The target is a CbrC family protein from the Rhizobium/Agrobacterium group: MAIAEEDLPHFEYFPDPIANGCVVAMHATCPCCGKDRGFMYRGPIYCKENIPHVCPWCIQGGEAQRRWDASFNDVFSIPKGVPKQIIDTVCTRTPGFESWQGNHWLFSKTDAMVFVGEIEGATLLAEADDAKIAACRRALDEWHFPKDFNFAEITRGGQPAVYLFRDRQSGEYSAYADMT

The starting design is a 94-residue minibinder: SDLEKKFYYFLNKFLNASKGGKIEAKYPRRTLKTMHRIVIHELKDPDLLQKVYDVVGIYDSKLENMLENGATVEEVESFLRAVFNYYMSLLDED

Predicted complex (target, then binder):
């Protein structure tokens, strides 16, 4: 019997990994714990071993980190005010997402941002969420995309891919773009 | 280290995609590009940084020549591992 979605581990900084396609229903044995609980993480697993997937329980509980020194998210310029335990949680106990040149996490001055998801441009335009659209357009500007680039062409796994985050204290959005 | 974990992840993506003996050029290119980016970001000593800048173009050209001339998966892997080992040695010296 498959485990229901509500029985999945909670991820403070990535609340909806199923909707983002990072965790999928899959009938397979987790190479970390040896169990088949009906869900697998399909995103990047940064470690020396060749591990194609792990179950989300082994991410949240730290089993994959302990077994393979695995991490799932990169961090770059982290503000000094972010506690180490938050950085560790994001890097080693939070799912990642596929990104062309490797994924990384965004931070506020004192916290990690919450991952909203990889965006679909046409969907955001139809929703008319100006704050989300503005954050995504700033990310495209940082990649030096032309101003007349058609925002509606942004799709999951496309060129570019755009990843949206939200500061849970301020409610403000930030994003970054990636391509090959 | 970040370089080590990222290298193995992207190298394994390349090797998994190449199990049929055929190389899709995007995979080794991404592996090499990622190594350049990480080592340049992490090195602090400007003399060691200069050593990386001296070889980036050479390594890029060598990979492209290998791909154009039908290099085997094993030959491309060996090259990528040599670059990785050199960049790791610079990080250790830093």
């Amino acid at each position: 019997m498959a485990i229901a979605e509500e029985d999945l581990p909670h991820f403070e900084y990535f609340p909806d990994p199923i909707a983002n396609g990072c965790v999928v229903a899959m009938h397979a044995t987790c190479p970390c714990c040896g169990k088949d609980r009906g869900f697998m993480y399909r995103g990047p697993i940064y470690c020396k071993e060749n591990i194609p997937h792990v179950c989300p329980w082994c991410i949240q509980g730290g089993e994959a980190q302990r077994r393979w020194d695995a991490s799932f998210n990169d961090v770059f310029s982290i503000p000094k005010g972010v506690p180490k335990q938050i950085i560790d949680t994001v890097c080693t106990r939070t799912p990642g997402f596929e990104s062309w040149q490797g994924n990384h996490w965004l931070f506020s001055k004192t916290d990690a941002m919450v991952f909203v998801g990889e965006i679909e441009g046409a969907t955001l335009l139809a929703e008319a969420d100006d704050a989300k659209i503005a954050a995504c357009r700033r990310a495209l500007d940082e990649w030096h995309f032309p101003k007349d680039f058609n925002f509606a062409e942004i799709t999951r796994g496309g060129q570019p891919a755009v990843y949206l985050f939200r500061d849970r204290q301020s409610g403000e959005y930030s994003a970054y773009a990636d391509m090959t | 280290s970040d370089l080590e974990k990222k290298f193995y992840y992207f190298l394994n993506k390349f090797l998994n995609a190449s199990k049929g003996g055929k190389i899709e050029a995007k995979y080794p290119r991404r592996t090499l590009k990622t190594m350049h980016r990480i080592v340049i970001h992490e090195l602090k000593d400007p003399d060691l940084l200069q050593k990386v800048y001296d070889v980036v173009g050479i390594y890029d050209s060598k990979l492209e020549n290998m791909l154009e001339n039908g290099a085997t998966v094993e030959e491309v892997e060996s090259f990528l591992r040599a670059v990785f080992n050199y960049y790791m040695s610079l990080l250790d010296e830093d």

The site is mostly loops. The binder's first helix lies along target residues Pro44 to Asn50 and meets the acidic Asp69, Asp74 and Glu98, while its second helix reaches the target's Trp100 and Gln101. All structures and effects here are computed, not measured by experiment.

Q: Binder lysine 5 touches the target's Tyr46, Cys47 and Asp69, lysine 6 its Tyr46 and Asp74, and arginine 30 its Trp100. Which way does binding move with lysine 5 to threonine, lysine 6 to alanine and arginine 30 to lysine?

A: Sharply downward, by prediction. The mutant has no reliable bound arrangement. Losing the salt bridges to both target aspartates is a plausible cause, though no replacement is tested alone.

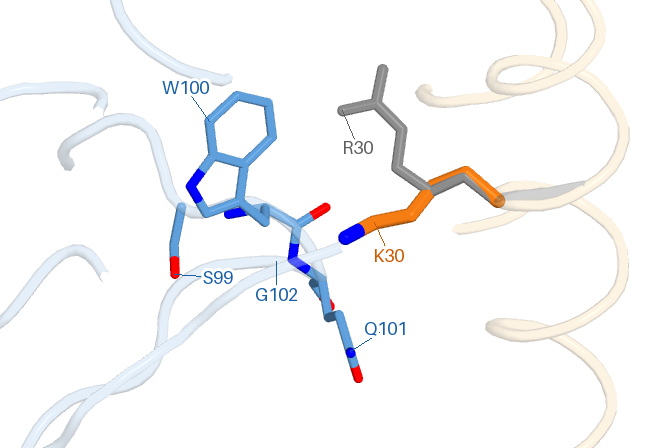
Arginine 30 to lysine, laid onto the starting pose near target Trp100 and Gln101, with the old side chain gray, the new one orange and target residues blue. Dashes in these pictures mark polar contacts in a single prediction; only those that persist from model to model count as bonds in the text.

Q: Binder tyrosine 8 rests on target Lys48, and tyrosine 9 on target Pro44 and Tyr46. What's the likely effect of tyrosine 8 to glutamate with tyrosine 9 to tryptophan?

A: Likely a large loss in binding. The mutant cannot be placed with confidence, perhaps because one ring is gone and the other has outgrown its space.

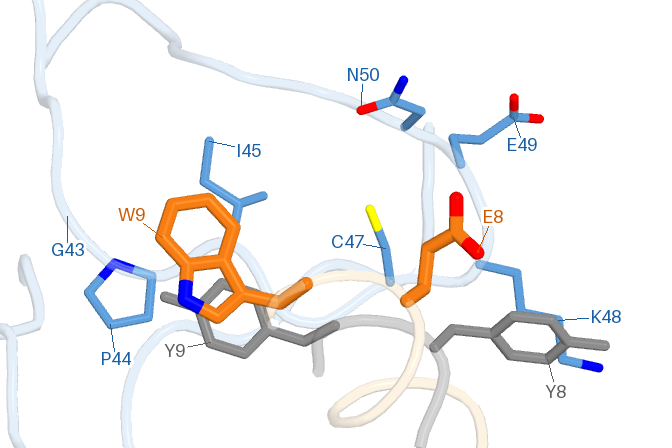
Tyrosine 8 to glutamate and tyrosine 9 to tryptophan, near target Pro44 and Lys48.

Q: Binder arginine 37 hydrogen-bonds to the backbone of target Gln101. Is arginine 37 to lysine likely to harm binding?

A: No, it is predicted to be neutral. The lysine leans on target Phe76 instead, apparently an even trade. The start remains the running best.

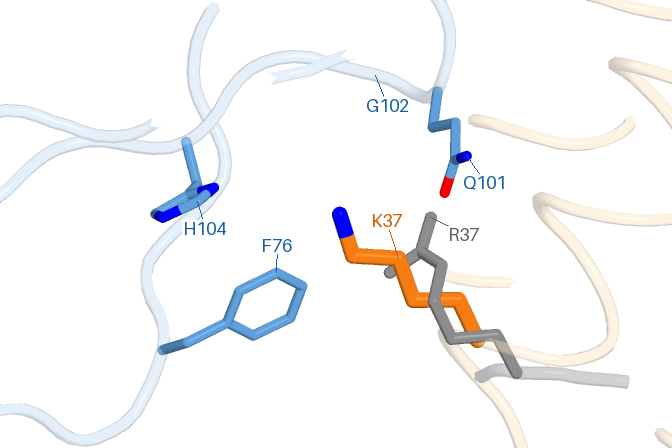
Arginine 37 to lysine, near target Phe76 and Gln101.

Q: Binder aspartate 2 sits near the like-charged target Asp74, arginine 37 bonds to target Gln101, and glutamate 42 has no steady partner. Where does binding go with aspartate 2 to methionine, arginine 37 to lysine and glutamate 42 to serine?

A: Predicted binding improves greatly, and this becomes the running best. Met2 packs against target Tyr46 and Asp74, Lys37 meets target Phe76, and Ser42 stays out of contact. Binder Lys5 and Lys6 add hydrogen bonds to target Ser71 and the Asn103 backbone, respectively. Exchanging repulsion for packing at position 2 may explain the gain, but that replacement is not isolated.

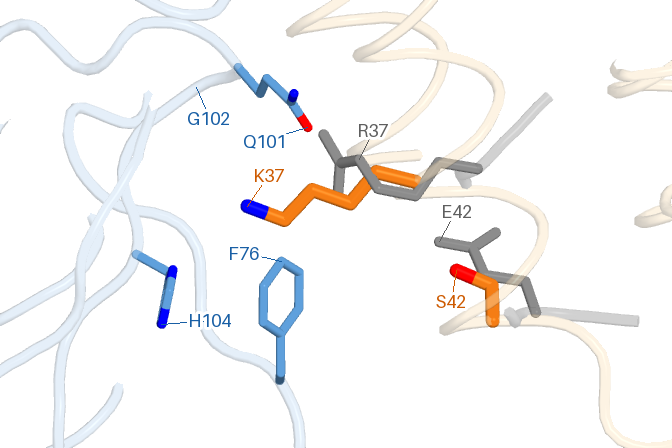
Arginine 37 to lysine and glutamate 42 to serine, with target Phe76 and His104.

Q: Binder tyrosine 9 now touches target Pro44 and Tyr46 and hydrogen-bonds to Glu98, while asparagine 12 touches target Asn50. What should we expect from tyrosine 9 to glycine with asparagine 12 to glutamine?

A: A large predicted loss, with no convincing complex. Glycine removes the ring and tends to loosen helices, and either effect could contribute.

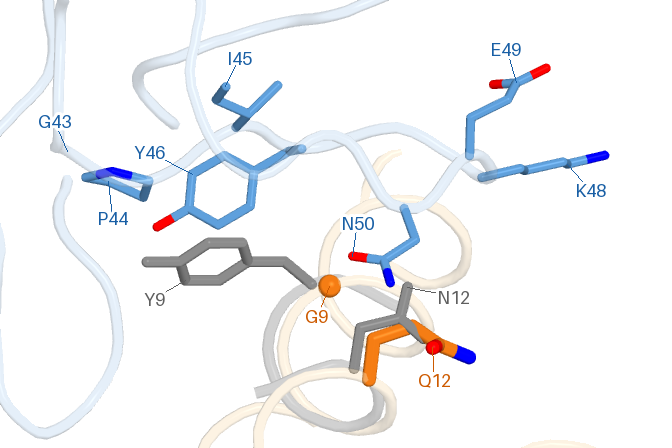
Tyrosine 9 to glycine and asparagine 12 to glutamine, near target Pro44, Tyr46 and Asn50.

Q: Binder methionine 2 lies against target Tyr46 and Asp74. Is methionine 2 to histidine likely to hurt?

A: Yes, binding is expected to weaken. His2 hydrogen-bonds to target Asp74 but leaves Tyr46, and binder Lys5 loses its bond to target Ser71. A flexible, nonpolar chain seems to fit better.

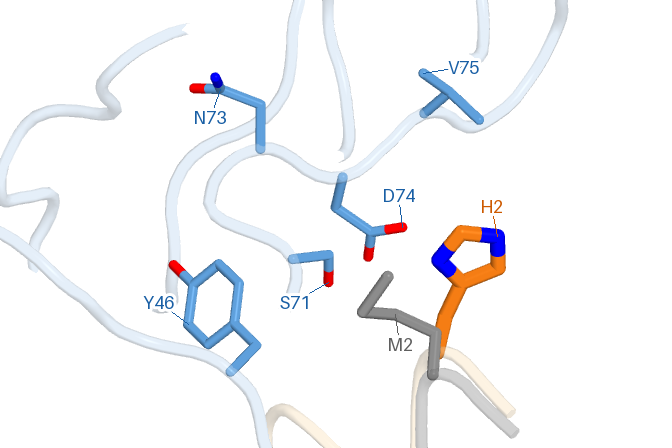
Methionine 2 to histidine, near target Tyr46, Ser71 and Asp74.

Q: Binder lysines 5 and 6 pair with target Asp69 and Asp74, and phenylalanine 10 touches target Gln101 and Gly102. In which direction do lysine 5 to glutamate, lysine 6 to arginine and phenylalanine 10 to tyrosine take binding?

A: Far downward in the model. Arg6 keeps its salt bridge and Tyr10 hydrogen-bonds to target Tyr46, but Glu5 puts a negative charge beside target Asp69, and binder Met2 loses its packing. The charge reversal is a likely contributor.

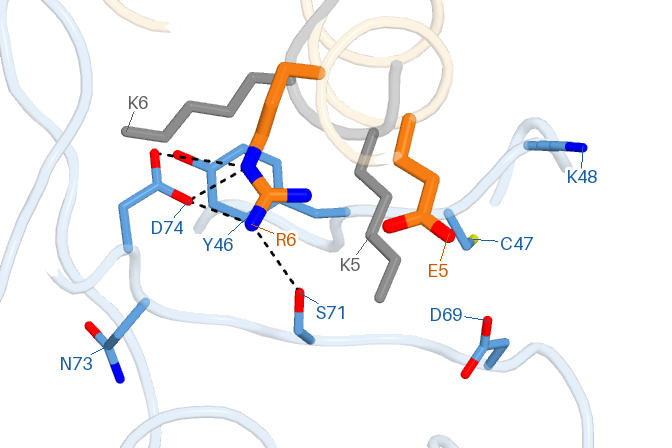
Lysine 5 to glutamate and lysine 6 to arginine, near target Tyr46, Asp69 and Asp74.

Q: Binder glutamate 4 forms a salt bridge with target Lys48, and threonine 34 bonds to the target's Gln101 backbone. What's the likely effect of glutamate 4 to tyrosine with threonine 34 to histidine?

A: A loss in modelled binding. Tyr4 touches target Lys48 without the charge pairing, while His34 keeps the backbone bond and presses on target Gln101 and Gly102. Other contacts disappear, including binder Tyr9's bond to target Glu98, so the added bulk may shift the fit.

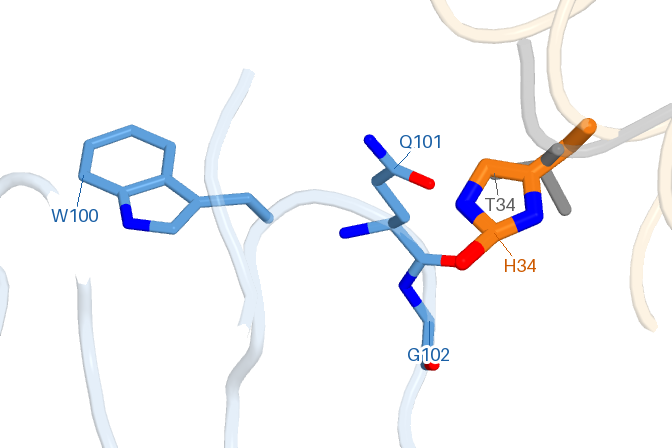
Threonine 34 to histidine, near target Trp100, Gln101 and Gly102.

Q: Binder lysine 5 bonds to target Asp69 and Ser71, tyrosine 9 to target Glu98, and lysine 33 to the target's Thr180 backbone. Are lysine 5 to isoleucine, tyrosine 9 to phenylalanine and lysine 33 to glutamine likely to be harmful together?

A: Yes, the predicted harm is severe, and no trustworthy pose emerges. Removing two positive charges and a hydroxyl probably costs too many polar contacts.

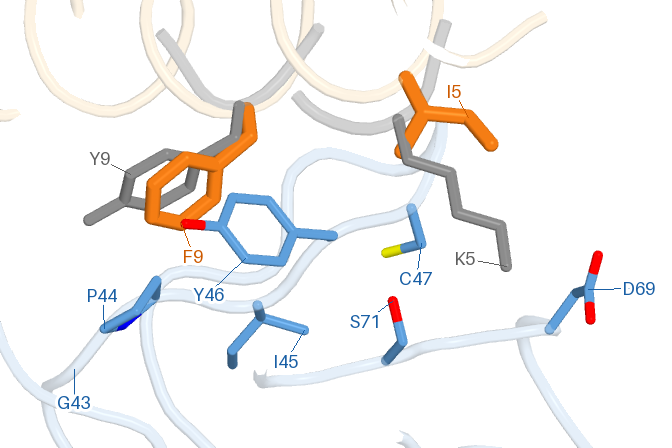
Lysine 5 to isoleucine and tyrosine 9 to phenylalanine, near target Tyr46, Asp69 and Ser71.

Q: Binder threonine 34 hydrogen-bonds to the target's Gln101 backbone. Which way does threonine 34 to serine move binding?

A: Upward, as computed, giving a new running best. Ser34 rests on target Gln101 without that bond. Binder Lys37 gains a bond to the target's Gly102 backbone, while binder Lys33 loses its bond to target Thr180. A smaller residue may let the helix settle against this loop.

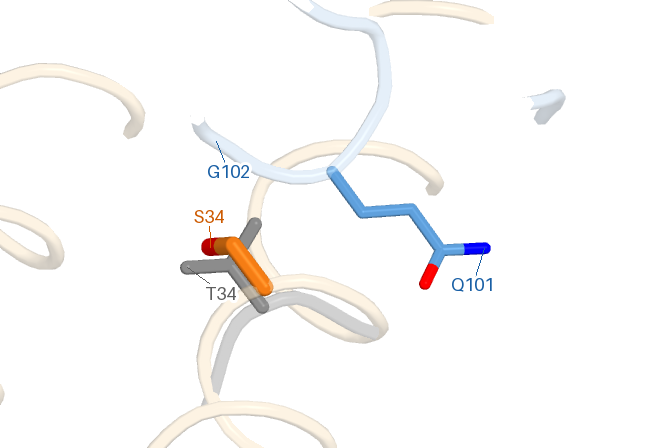
Threonine 34 to serine, near target Gln101 and Gly102.

Q: Binder glutamate 4 still pairs with target Lys48. What is glutamate 4 to tyrosine likely to do alone?

A: No real change is predicted, so glutamate stays. Tyr4 lies against target Lys48, and binder Asn12 gains a bond to that residue's backbone. This points to His34 in the earlier paired loss.

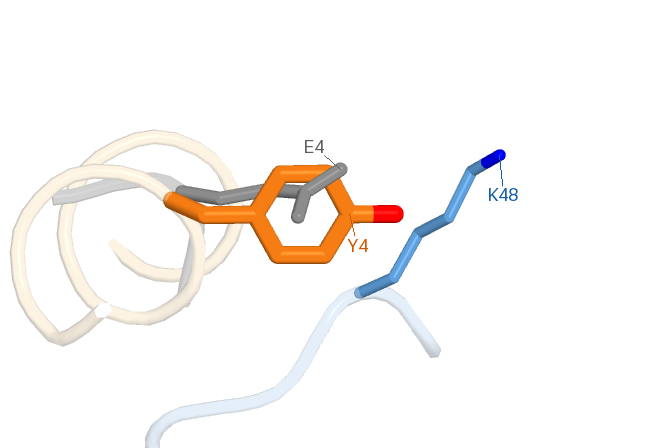
Glutamate 4 to tyrosine, beside target Lys48.

Q: Binder methionine 2 touches the target's Tyr46, Ser71 and Asp74, asparagine 12 its Asn50, and serine 34 its Gln101. Would methionine 2 to lysine, asparagine 12 to phenylalanine and serine 34 to threonine harm binding?

A: Yes, a large drop is expected. Lys2 pairs with target Asp74 but leaves Tyr46, Phe12 touches target Glu49 and Asn50, and Thr34 regains its backbone bond. Binder Arg30 loses its links to target Glu98 and Ser99, and binder Lys5 its bond to target Ser71. These losses seem to outweigh the new salt bridge.

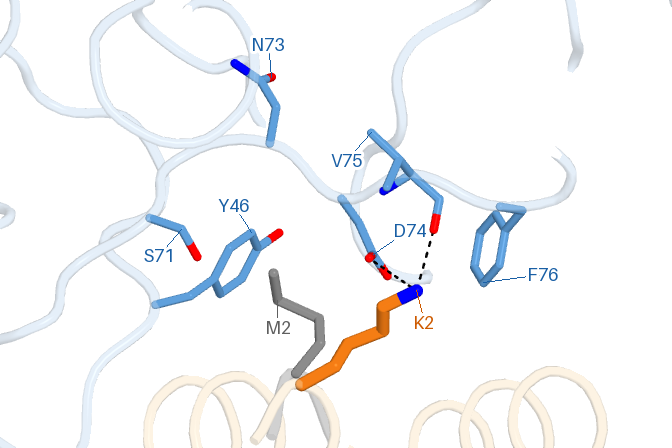
Methionine 2 to lysine, near target Tyr46, Asp74 and Val75.

Q: Binder tyrosine 53, in the third helix, has no lasting target contact. Which way, if any, does tyrosine 53 to leucine shift binding?

A: Neither way in the prediction, and it is not kept. Leu53 also lies outside the interface, although binder Lys37 picks up a bond to target His104.

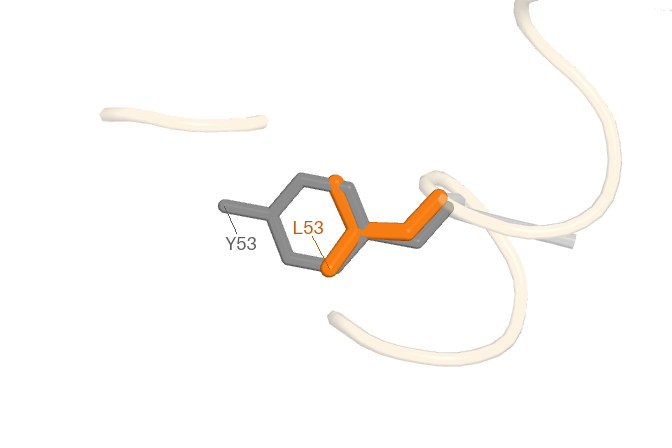
Tyrosine 53 to leucine, with no target residue close enough to draw.

Q: Binder arginine 30 pairs with target Glu98, bonds to the Ser99 and Trp100 backbones, and lies against Trp100. What's the likely effect of arginine 30 to phenylalanine?

A: Weaker predicted binding. Phe30 touches target Trp100 and Thr180 but makes none of those polar links, and binder Tyr9 loses its bond to target Glu98. Packing alone appears to be a poor substitute.

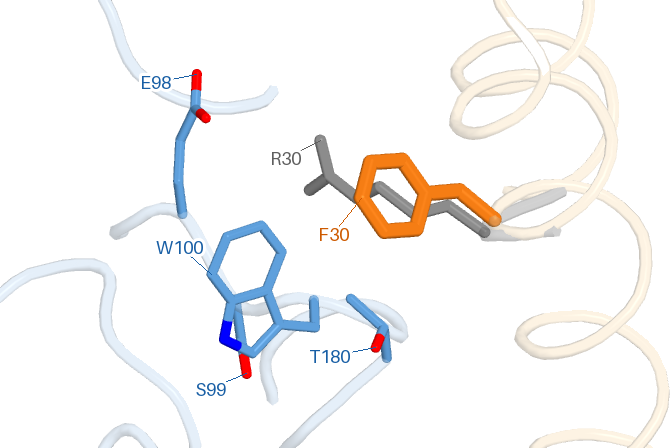
Arginine 30 to phenylalanine, near target Glu98, Trp100 and Thr180.

Q: Binder isoleucine 38 only grazes target Asp74, and alanine 82, in the fourth helix, has no steady target contact. Is isoleucine 38 to histidine with alanine 82 to serine likely to be harmful?

A: No, the model finds it beneficial, and both are kept. His38 hydrogen-bonds to target Asp74 and binder Lys37 engages target His104, though binder Lys6 and Phe10 lose some contacts with the target's Gln101 to Asn103. Ser82 stays off the interface, so the histidine is the likelier contributor, but neither is tested alone.

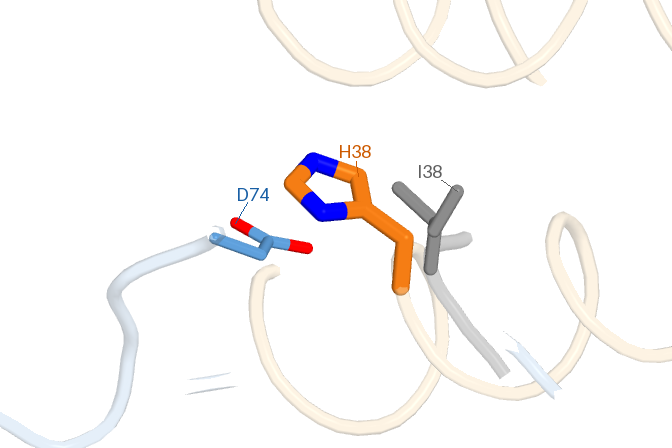
Isoleucine 38 to histidine, beside target Asp74.

That mutant is the best overall, with a confidently modelled interface and far better predicted binding than the start: SMLEKKFYYFLNKFLNASKGGKIEAKYPRRTLKSMHKHVIHSLKDPDLLQKVYDVVGIYDSKLENMLENGATVEEVESFLRSVFNYYMSLLDED

It carries aspartate 2 to methionine, threonine 34 to serine, arginine 37 to lysine, isoleucine 38 to histidine, glutamate 42 to serine and alanine 82 to serine.

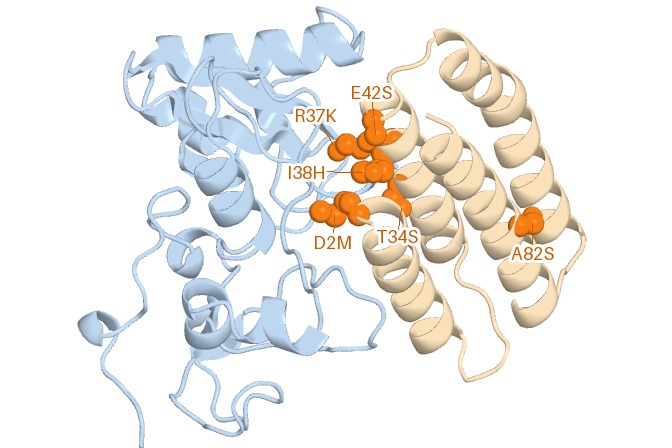
The final complex, with the target pale blue, the binder pale orange and side chains that differ from the start as orange spheres.

The predictions favor a binder that meets the target's acidic residues while packing around its Tyr46. In the first helix, that means Lys5 and Lys6 facing target Asp69 and Asp74, Tyr8 and Tyr9 along the target's Pro44 to Lys48, and a flexible, nonpolar residue at position 2. The evidence for the lysines and tyrosines comes from combined replacements. In the second helix, the predictions favor Arg30 for target Glu98 and the adjoining backbone, a small serine at 34, and probably a hydrogen-bonding residue at 38.

Binder positions 4, 37 and 53 tolerate the alternatives tried. The predictions argue against acidic residues beside the target's aspartates, bulk at position 34, replacing Tyr9, and trading the charged contacts at positions 5 and 30 for nonpolar side chains.